# Editing a nanobody against a tetratricopeptide repeat protein

The target is a tetratricopeptide repeat protein from Enterobacterales, or possibly one domain of it. The site is mostly helical, with acidic side chains lying beside a stretch of aromatic and aliphatic ones.

Target sequence: SWIDQGVNLDEGMKMIRRAVDQRPDDGYIVDSLGWAYYRIGNFEEATKHLERAIDLKPEDPTINDHLGDAYWRVGRKLEARFQ

Starting nanobody: QVQLQESGGGLVQPGGSLRLSCAASGRTFSRFIASWFRQAPGKEREFVAVAFSIRGYTFYADSVQGRFTVSRDDAKNTVYLQMNSLKPEDTAVYYCAIDEGGPGSAGADYWGQGTQVTVSA

The two are predicted to dock like this:
């Protein structure tokens, strides 16, 4: 059911958060957390964590793409908010 | 206490250019989102452009895409809006805004007083 799908998303998030807790300075794992937030539509948390990931791996093309996507979503929200 | 001061507005003919500046004083920001908004007479304030906190990422309203460029000089605590190919519909008071709380807040933490831009034939 619809509720069961929400539980699956919560479990995936819990696993990623555990991985970050074990390796808080691993840029790839921190990127995974930021991207997970992006996929559930929390673009604010996504940019927060993706900015941390870019601090750890400044030139990584995947992290840069993820941050660009998240920033774009935030920009769209800003534009709509002031309509 | 933080203060934002816009400058660079004025009267310009269609097709012309202006460069707006927004100087922030009172503290240095380590990470922030800088935005420009505008309000024409009798209209609601609308979003124009945003410069995000790192790597030069920017986003523009569709109405100004390709004509306006937002940039920032973090060492000078200053944000710029280069406006090219100006049209009469760009006439408005332009406001600078800074947000430190991240992109999800309901509004910016700080607002400037505004600078008038008038584009007339």
């Amino acid at each position: 059911s619809w509720i069961d799908q929400g539980v699956n998303l919560d479990e995936g998030m819990k696993m990623i958060r555990r991985a970050v807790d074990q390796r808080p300075d691993d840029g790839y794992i921190v990127d995974s957390l930021g991207w997970a937030y992006y996929r559930i539509g929390n673009f604010e948390e996504a940019t927060k964590h993706l900015e941390r990931a870019i601090d750890l791996k400044p030139e990584d093309p995947t992290i840069n793409d993820h941050l660009g996507d998240a920033y774009w979503r935030v920009g769209r929200k800003l534009e709509a908010r002031f309509q | 206490q933080v203060q934002l001061q816009e400058s660079g507005g004025g009267l310009v003919q269609p097709g012309g250019s202006l460069r707006l500046s927004c100087a922030a004083s009172g503290r240095t920001f380590s990470r922030f989102i800088a935005s420009w908004f505008r309000q024409a007479p009798g209209k609601e304030r609308e979003f124009v452009a945003v410069a995000f906190s790192i790597r030069g990422y920017t986003f523009y309203a569709d109405s100004v895409q390709g004509r306006f460029t937002v940039s920032r000089d973090d060492a000078k605590n200053t944000v710029y809006l280069q406006m090219n190919s100006l049209k009469p519909e760009d006439t408005a008071v332009y406001y600078c805004a800074i947000d430190e709380g991240g992109p999800g807040s309901a509004g910016a933490d700080y607002w400037g007083q505004g600078t008038q831009v008038t584009v007339s034939a």

All structures and effects on binding here are a model's predictions, plausible but unmeasured. Numbering is sequential along each chain rather than by an antibody scheme.

In the starting complex, the binder's CDR2 loop sits around target Tyr71, while its framework residues Phe37 and Phe47 cover target Leu78, Glu79 and Phe82. Each candidate is made from, and compared with, the best design so far, called the parent sequence.

## 1. R55Y

Is R55Y likely to reinforce the interaction with the target? No, it is predicted to undermine it severely.

Binder Arg55, in CDR2, forms a salt bridge with target Glu59 and a hydrogen bond with Asn64. With tyrosine, the model finds no reliable placement for the nanobody, perhaps because a neutral ring cannot replace that flexible, charged reach.

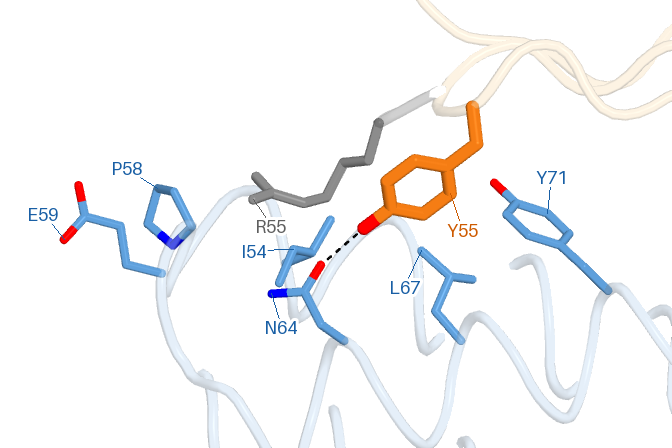
R55Y near target Glu59 and Asn64, with the old side chain gray, the new one orange and target residues blue. Each close-up shows one of several predicted models, with close polar atoms joined by dashes; only those that persist from model to model count as bonds in the text.

## 2. F52L

Consider F52L. Does it raise, lower or preserve binding? It sharply lowers predicted binding.

Binder Phe52, also in CDR2, rests against target Tyr71 and Val74. Leucine is hydrophobic too, yet yields no convincing complex, suggesting that the ring's size or flat face matters.

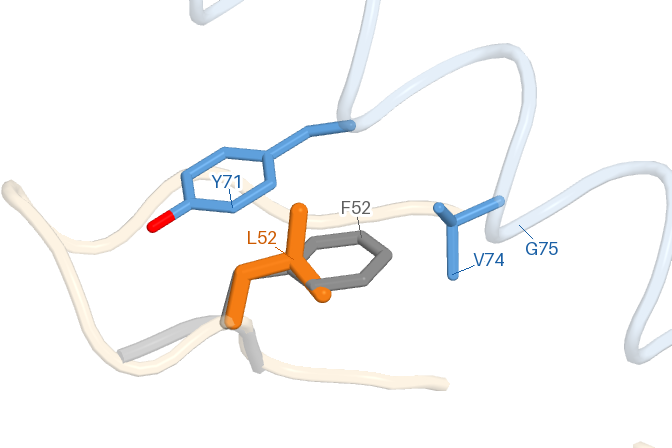
F52L overlaid on the parent's pose, beside target Tyr71, Val74 and Gly75.

## 3. F52I

Suppose F52I were present. Would the nanobody become a poorer binder? Yes, a far poorer one is expected.

With isoleucine replacing the ring against target Tyr71 and Val74, the docking is again uncertain. Branching the side chain differently does not seem to supply what leucine lacks.

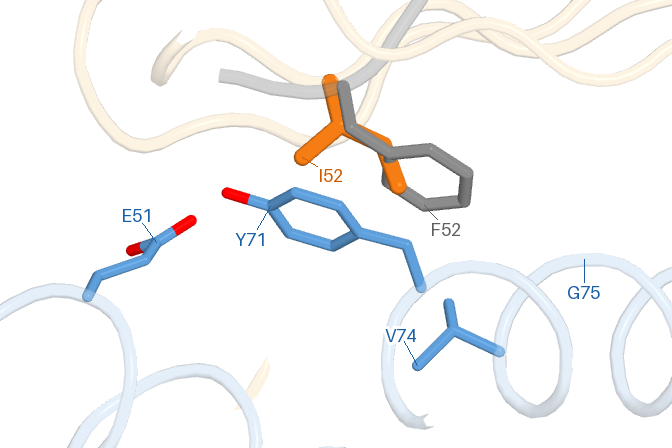
F52I with target Glu51, Tyr71, Val74 and Gly75.

## 4. Y57L

Does the Y57L candidate hold onto the target as well as before? No, its modelled hold is much weaker.

Tyr57 of CDR2 lies over target Gly68 and Tyr71 and hydrogen-bonds to the backbone of Asn64. Glycine leaves room on a helix for a ring to settle. Leucine has neither ring nor hydroxyl, which may be why no dependable pose emerges.

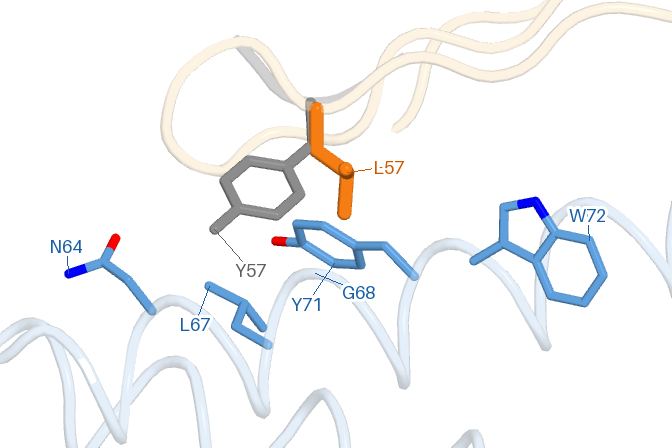
Y57L overlaid on the parent's pose, near target Asn64, Gly68 and Tyr71.

## 5. R31I/S53K

Does R31I/S53K make the binder less effective? Yes, it is predicted to be much less effective.

In the parent sequence, Arg31 of CDR1 pairs with target Asp55, and Ser53 of CDR2 hydrogen-bonds to target Glu51 and Tyr71. Lysine looks suited to this acidic area, but the candidate cannot be placed reliably, and the blame could lie with either edit or both.

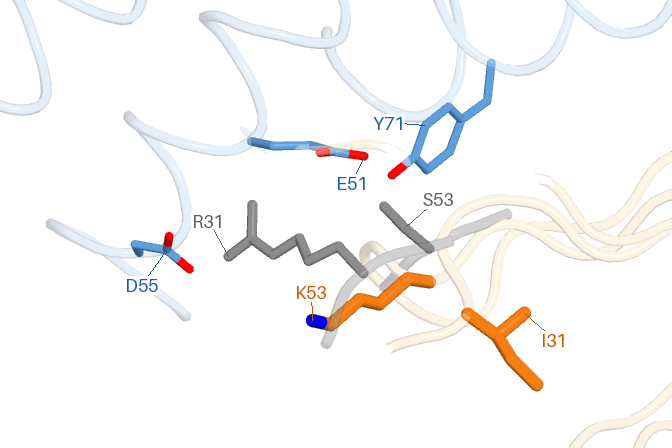
R31I/S53K overlaid on the parent's pose, with target Glu51, Asp55 and Tyr71.

## 6. S53R/I54V

Is the interaction likely to be strengthened by S53R/I54V? Yes, the model favors this pair.

Where Ser53 offers hydrogen bonds, binder Arg53 forms salt bridges with target Glu51 and Asp55 and bonds to the Glu51 backbone. Binder Val54 keeps the old isoleucine's contacts with target Glu51, Ile54 and Leu67, and adds packing and a backbone hydrogen bond to Tyr71. Meanwhile, binder Arg31 lets go of target Asp55, and binder Pro103 leaves target Val74.

Better charge pairing plausibly contributes, though this candidate cannot separate the edits. Both are carried forward.

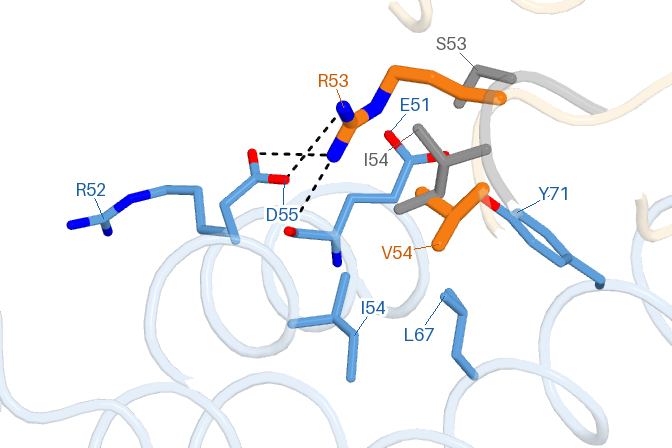
S53R/I54V among target Glu51, Ile54, Asp55, Leu67 and Tyr71.

## 7. F52K/R53H

Take F52K/R53H. Does binding rise, fall or hold steady? It falls steeply in the prediction.

Lysine puts a charge where binder Phe52 meets target Tyr71 and Val74. Histidine is shorter than the arginine that reaches target Glu51 and Asp55, and mostly neutral. Either could account for the lack of a credible complex.

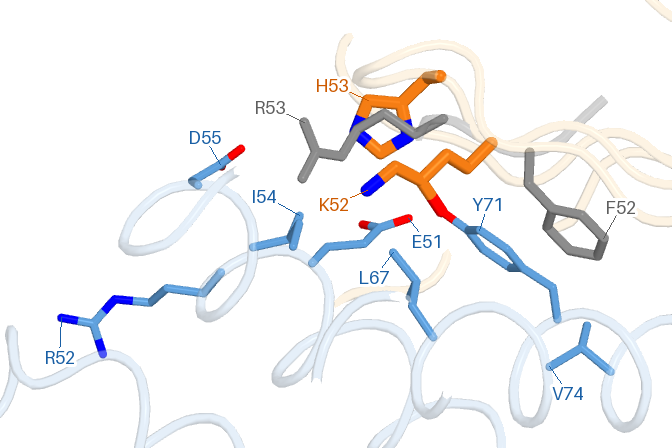
F52K/R53H with target Glu51, Asp55, Tyr71 and Val74.

## 8. F52E

If F52E were present, would this be a poorer binder? Yes, a much poorer one, according to the model.

Glutamate replaces the ring against target Tyr71 and Val74, and no clear pose remains. Burying a charge is costly, but since leucine and isoleucine also fare badly, the missing ring is the likelier common cause.

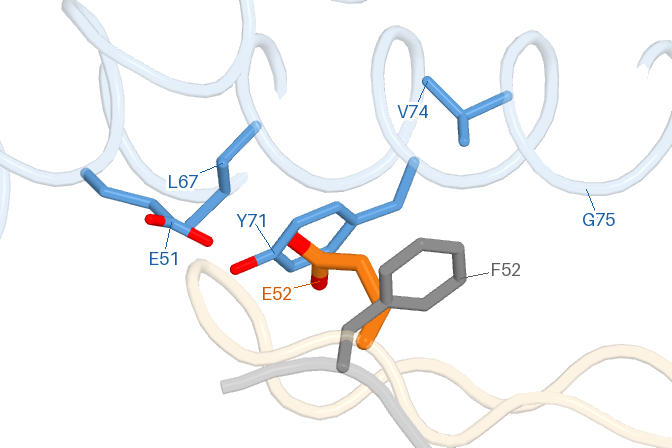
F52E overlaid on the parent's pose, near target Glu51, Tyr71 and Val74.

## 9. V54P

Does the nanobody grip the target as well with V54P? No, its predicted grip is far weaker.

Binder Val54 nestles among target Glu51, Ile54, Leu67 and Tyr71, with its backbone bonded to Tyr71. Proline lacks an amide hydrogen and restricts the backbone, so it may disrupt that bond or bend the loop. The modelled complex is too uncertain to say which.

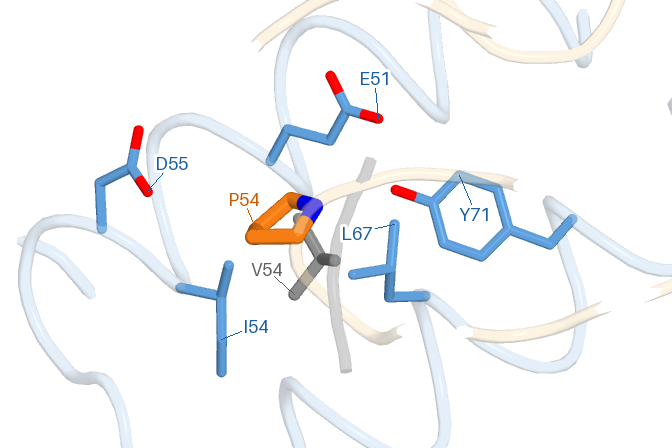
V54P overlaid on the parent's pose, beside target Ile54, Leu67 and Tyr71.

## 10. D109E

Does D109E render the binder less effective? No, it is predicted to be more effective.

Neither aspartate nor the longer glutamate makes a lasting target contact from this CDR3 position. Elsewhere, binder Pro103 regains target Val74, and binder Arg53 loses its bridge to target Asp55. These contacts do not explain the gain. Glu109 joins the parent sequence.

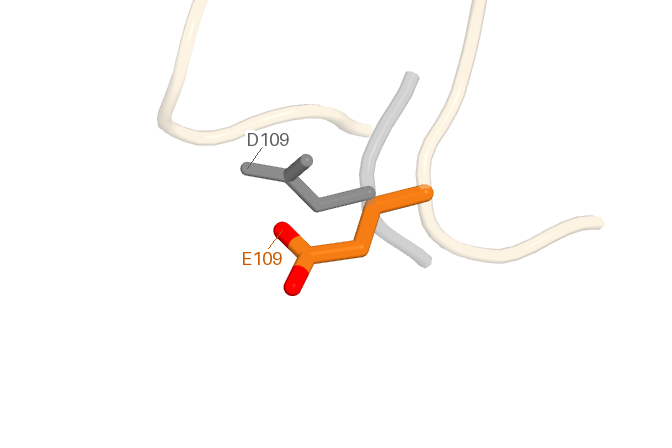
D109E, with no target residue close enough to draw.

## 11. G101F

Is G101F likely to reinforce the interaction? Yes, computed binding improves.

Gly101 in CDR3 only grazes target Glu44, whereas phenylalanine packs against it. Binder Glu109 now forms a salt bridge with target Arg81, and framework Arg45 and Trp111 close on target Phe82. Binder Phe47 and Asp62 give up backbone hydrogen bonds to target Phe82 and Glu79, respectively, but Asp62 also escapes the like charge of Glu79.

The benefit may come from both the added ring and this wider resettling. Phe101 is kept.

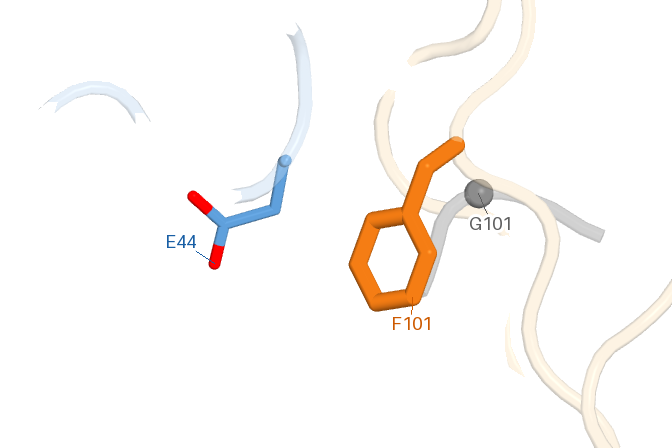
G101F beside target Glu44.

## 12. I33A/S105G

Consider I33A/S105G. Does it raise, lower or preserve binding? It roughly preserves predicted binding.

Ile33 of CDR1 just brushes target Val74 and Leu78, and alanine loses that touch. CDR3 position 105 has no stable contact either way. Binder Arg53 regains target Asp55 and the Glu51 backbone, perhaps offset by binder Asp62 nearing target Glu79 again. The parent sequence stays.

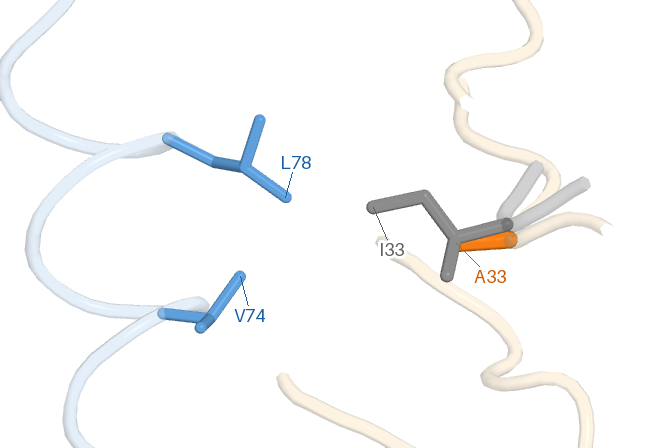
The I33A edit of this pair, with target Val74 and Leu78.

## 13. R53S

Suppose R53S restored the original serine. Would the binder be poorer? Yes, it is expected to be far poorer.

Binder Ser53 hydrogen-bonds to target Glu51 but lacks arginine's salt bridge and packing there. Binder Arg31 recovers target Asp55, while binder Phe59 loses target Glu79. Because Val54 remains, this reversal isolates the value of Arg53, which probably lies in its charge and reach.

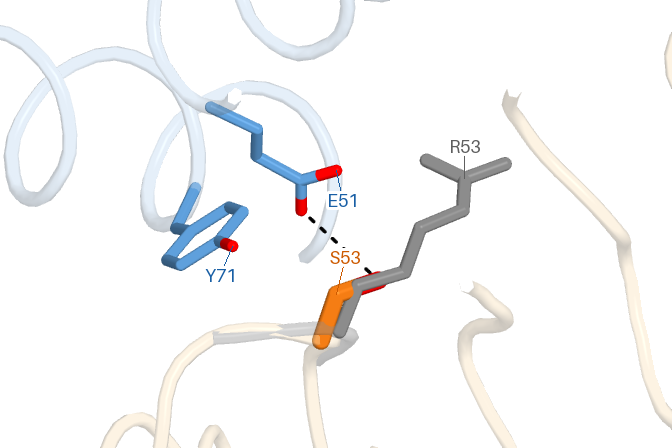
R53S with target Glu51 and Tyr71.

## 14. S30D/S105G

Does the S30D/S105G candidate hold on as well as its parent? No, it is predicted to hold less well.

CDR1 position 30 makes no lasting contact before or after. Binder Gly105 gains a backbone hydrogen bond to target Glu45, and binder Arg31 and Arg53 both pair with target Asp55. However, binder Tyr57 loses its hydrogen bonds to target Asn64 and its packing against Leu67, which may outweigh those gains.

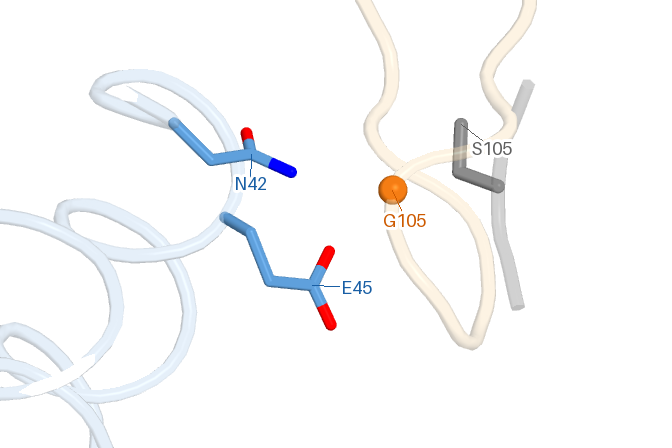
The S105G edit near target Asn42 and Glu45, with the old binder overlaid on the new pose.

## 15. I33A

Does I33A alone make the binder less effective? No, it is about equally effective in the model.

The light touch on target Val74 and Leu78 disappears again, so it seems dispensable. Among other shifts, binder Arg53 gains a bridge to target Asp55 while binder Glu109 loses its bridge to target Arg81. The edit is not adopted.

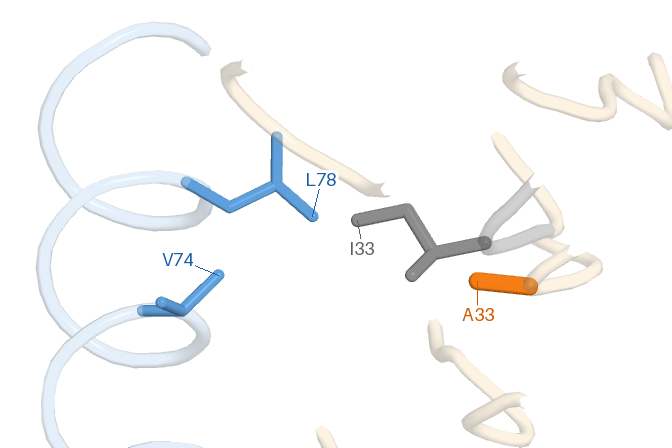
I33A beside target Val74 and Leu78.

## 16. S105G

Is S105G alone likely to reinforce the interaction? No, predicted binding is left about as it is.

Binder Ser105 has no consistent target partner, and glycine merely skims target Glu44. The edit is not kept, and its neutrality points toward S30D as the liability in candidate 14.

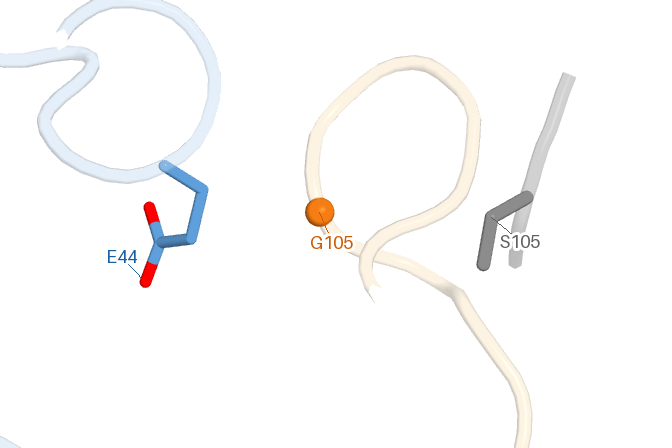
S105G near target Glu44, with the old binder overlaid on the new pose.

## 17. S30D

Take S30D by itself. Does it raise, lower or preserve binding? It lowers computed binding.

Neither serine nor aspartate engages the target steadily. Binder Tyr57 loses a hydrogen bond to target Asn64 as binder Arg55 gains one, and binder Asp62 approaches target Glu79. Longer-range repulsion between the new aspartate and the target's acidic patch is possible, but no direct contact explains the decline.

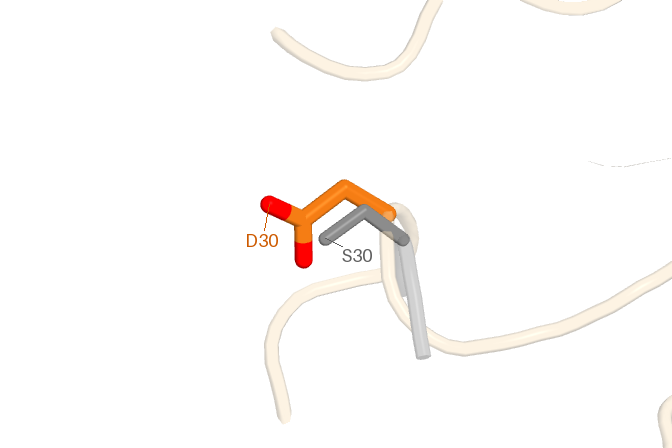
S30D, with no target residue near enough to show.

## 18. E109D

Would the reversal E109D make a poorer binder? Yes, the prediction is much poorer.

Binder Glu109 reaches target Arg81, while aspartate, one carbon shorter, does not. Binder Tyr57 also loses a hydrogen bond to target Asn64, although binder Arg53 and Arg55 gain contacts. Reach is probably only part of the story: glutamate helps without this bridge in candidate 10, and candidate 15 loses it at no clear cost.

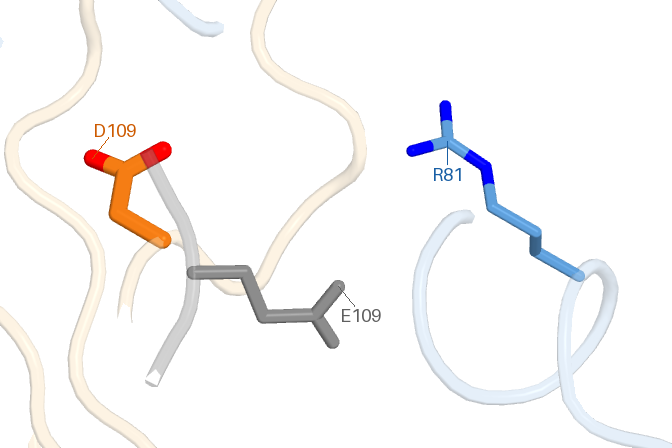
E109D with target Arg81.

## 19. R53E

Does the R53E candidate still hold the target as well as before? No, it is predicted to hold far less well.

The edit replaces binder Arg53, the salt-bridge partner of target Glu51, with another negative charge. No trustworthy pose results, which is consistent with repulsion.

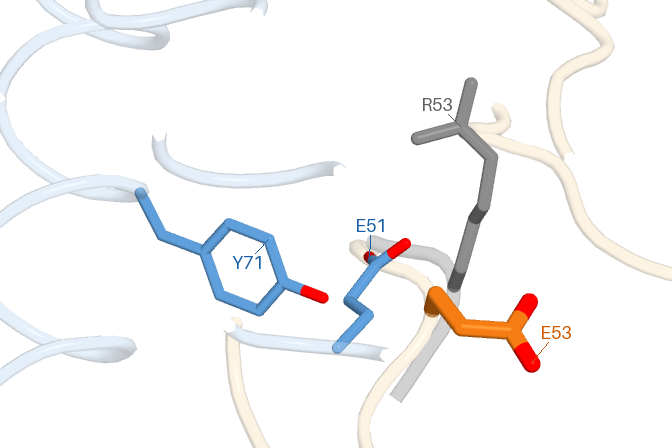
R53E with target Glu51 and Tyr71.

## What this target wants from a binder

The best design overall is candidate 11, which carries S53R/I54V/G101F/D109E. It has a confidently modelled interface and is predicted to bind far better than the start.

Final nanobody: QVQLQESGGGLVQPGGSLRLSCAASGRTFSRFIASWFRQAPGKEREFVAVAFRVRGYTFYADSVQGRFTVSRDDAKNTVYLQMNSLKPEDTAVYYCAIDEFGPGSAGAEYWGQGTQVTVSA

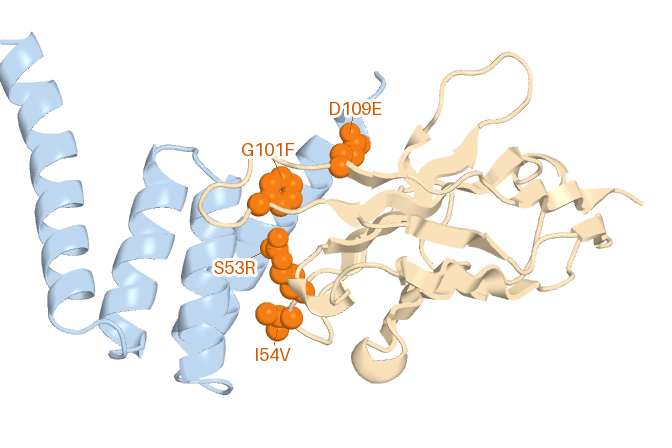
The final complex, with the target pale blue, the binder pale orange and side chains that differ from the start as orange spheres.

The predictions favor an aromatic core around CDR2: binder Phe52 against target Tyr71 and Val74, and binder Tyr57 over target Gly68 with hydrogen bonds to Asn64. Beside them, they favor arginine at 53 facing target Glu51, and an aliphatic residue at 54 whose backbone can bond to target Tyr71, although valine's own contribution is never isolated.

In CDR3, the preferred residues are phenylalanine at 101, against target Glu44, and glutamate at 109, within reach of target Arg81. Binder Phe37, Arg45, Phe47, Val50, Phe59 and Trp111 cover the target from Trp72 to Phe82, but none of them is tested by an edit.

The predictions argue against aliphatic or charged residues at binder position 52, leucine at 57, proline at 54, serine or glutamate at 53, and aspartate at 30 or 109. Tyrosine at 55 is also disfavored, even though Arg55 has no steady contact in the final complex. Trimming the side chains at 33 and 105 makes little predicted difference.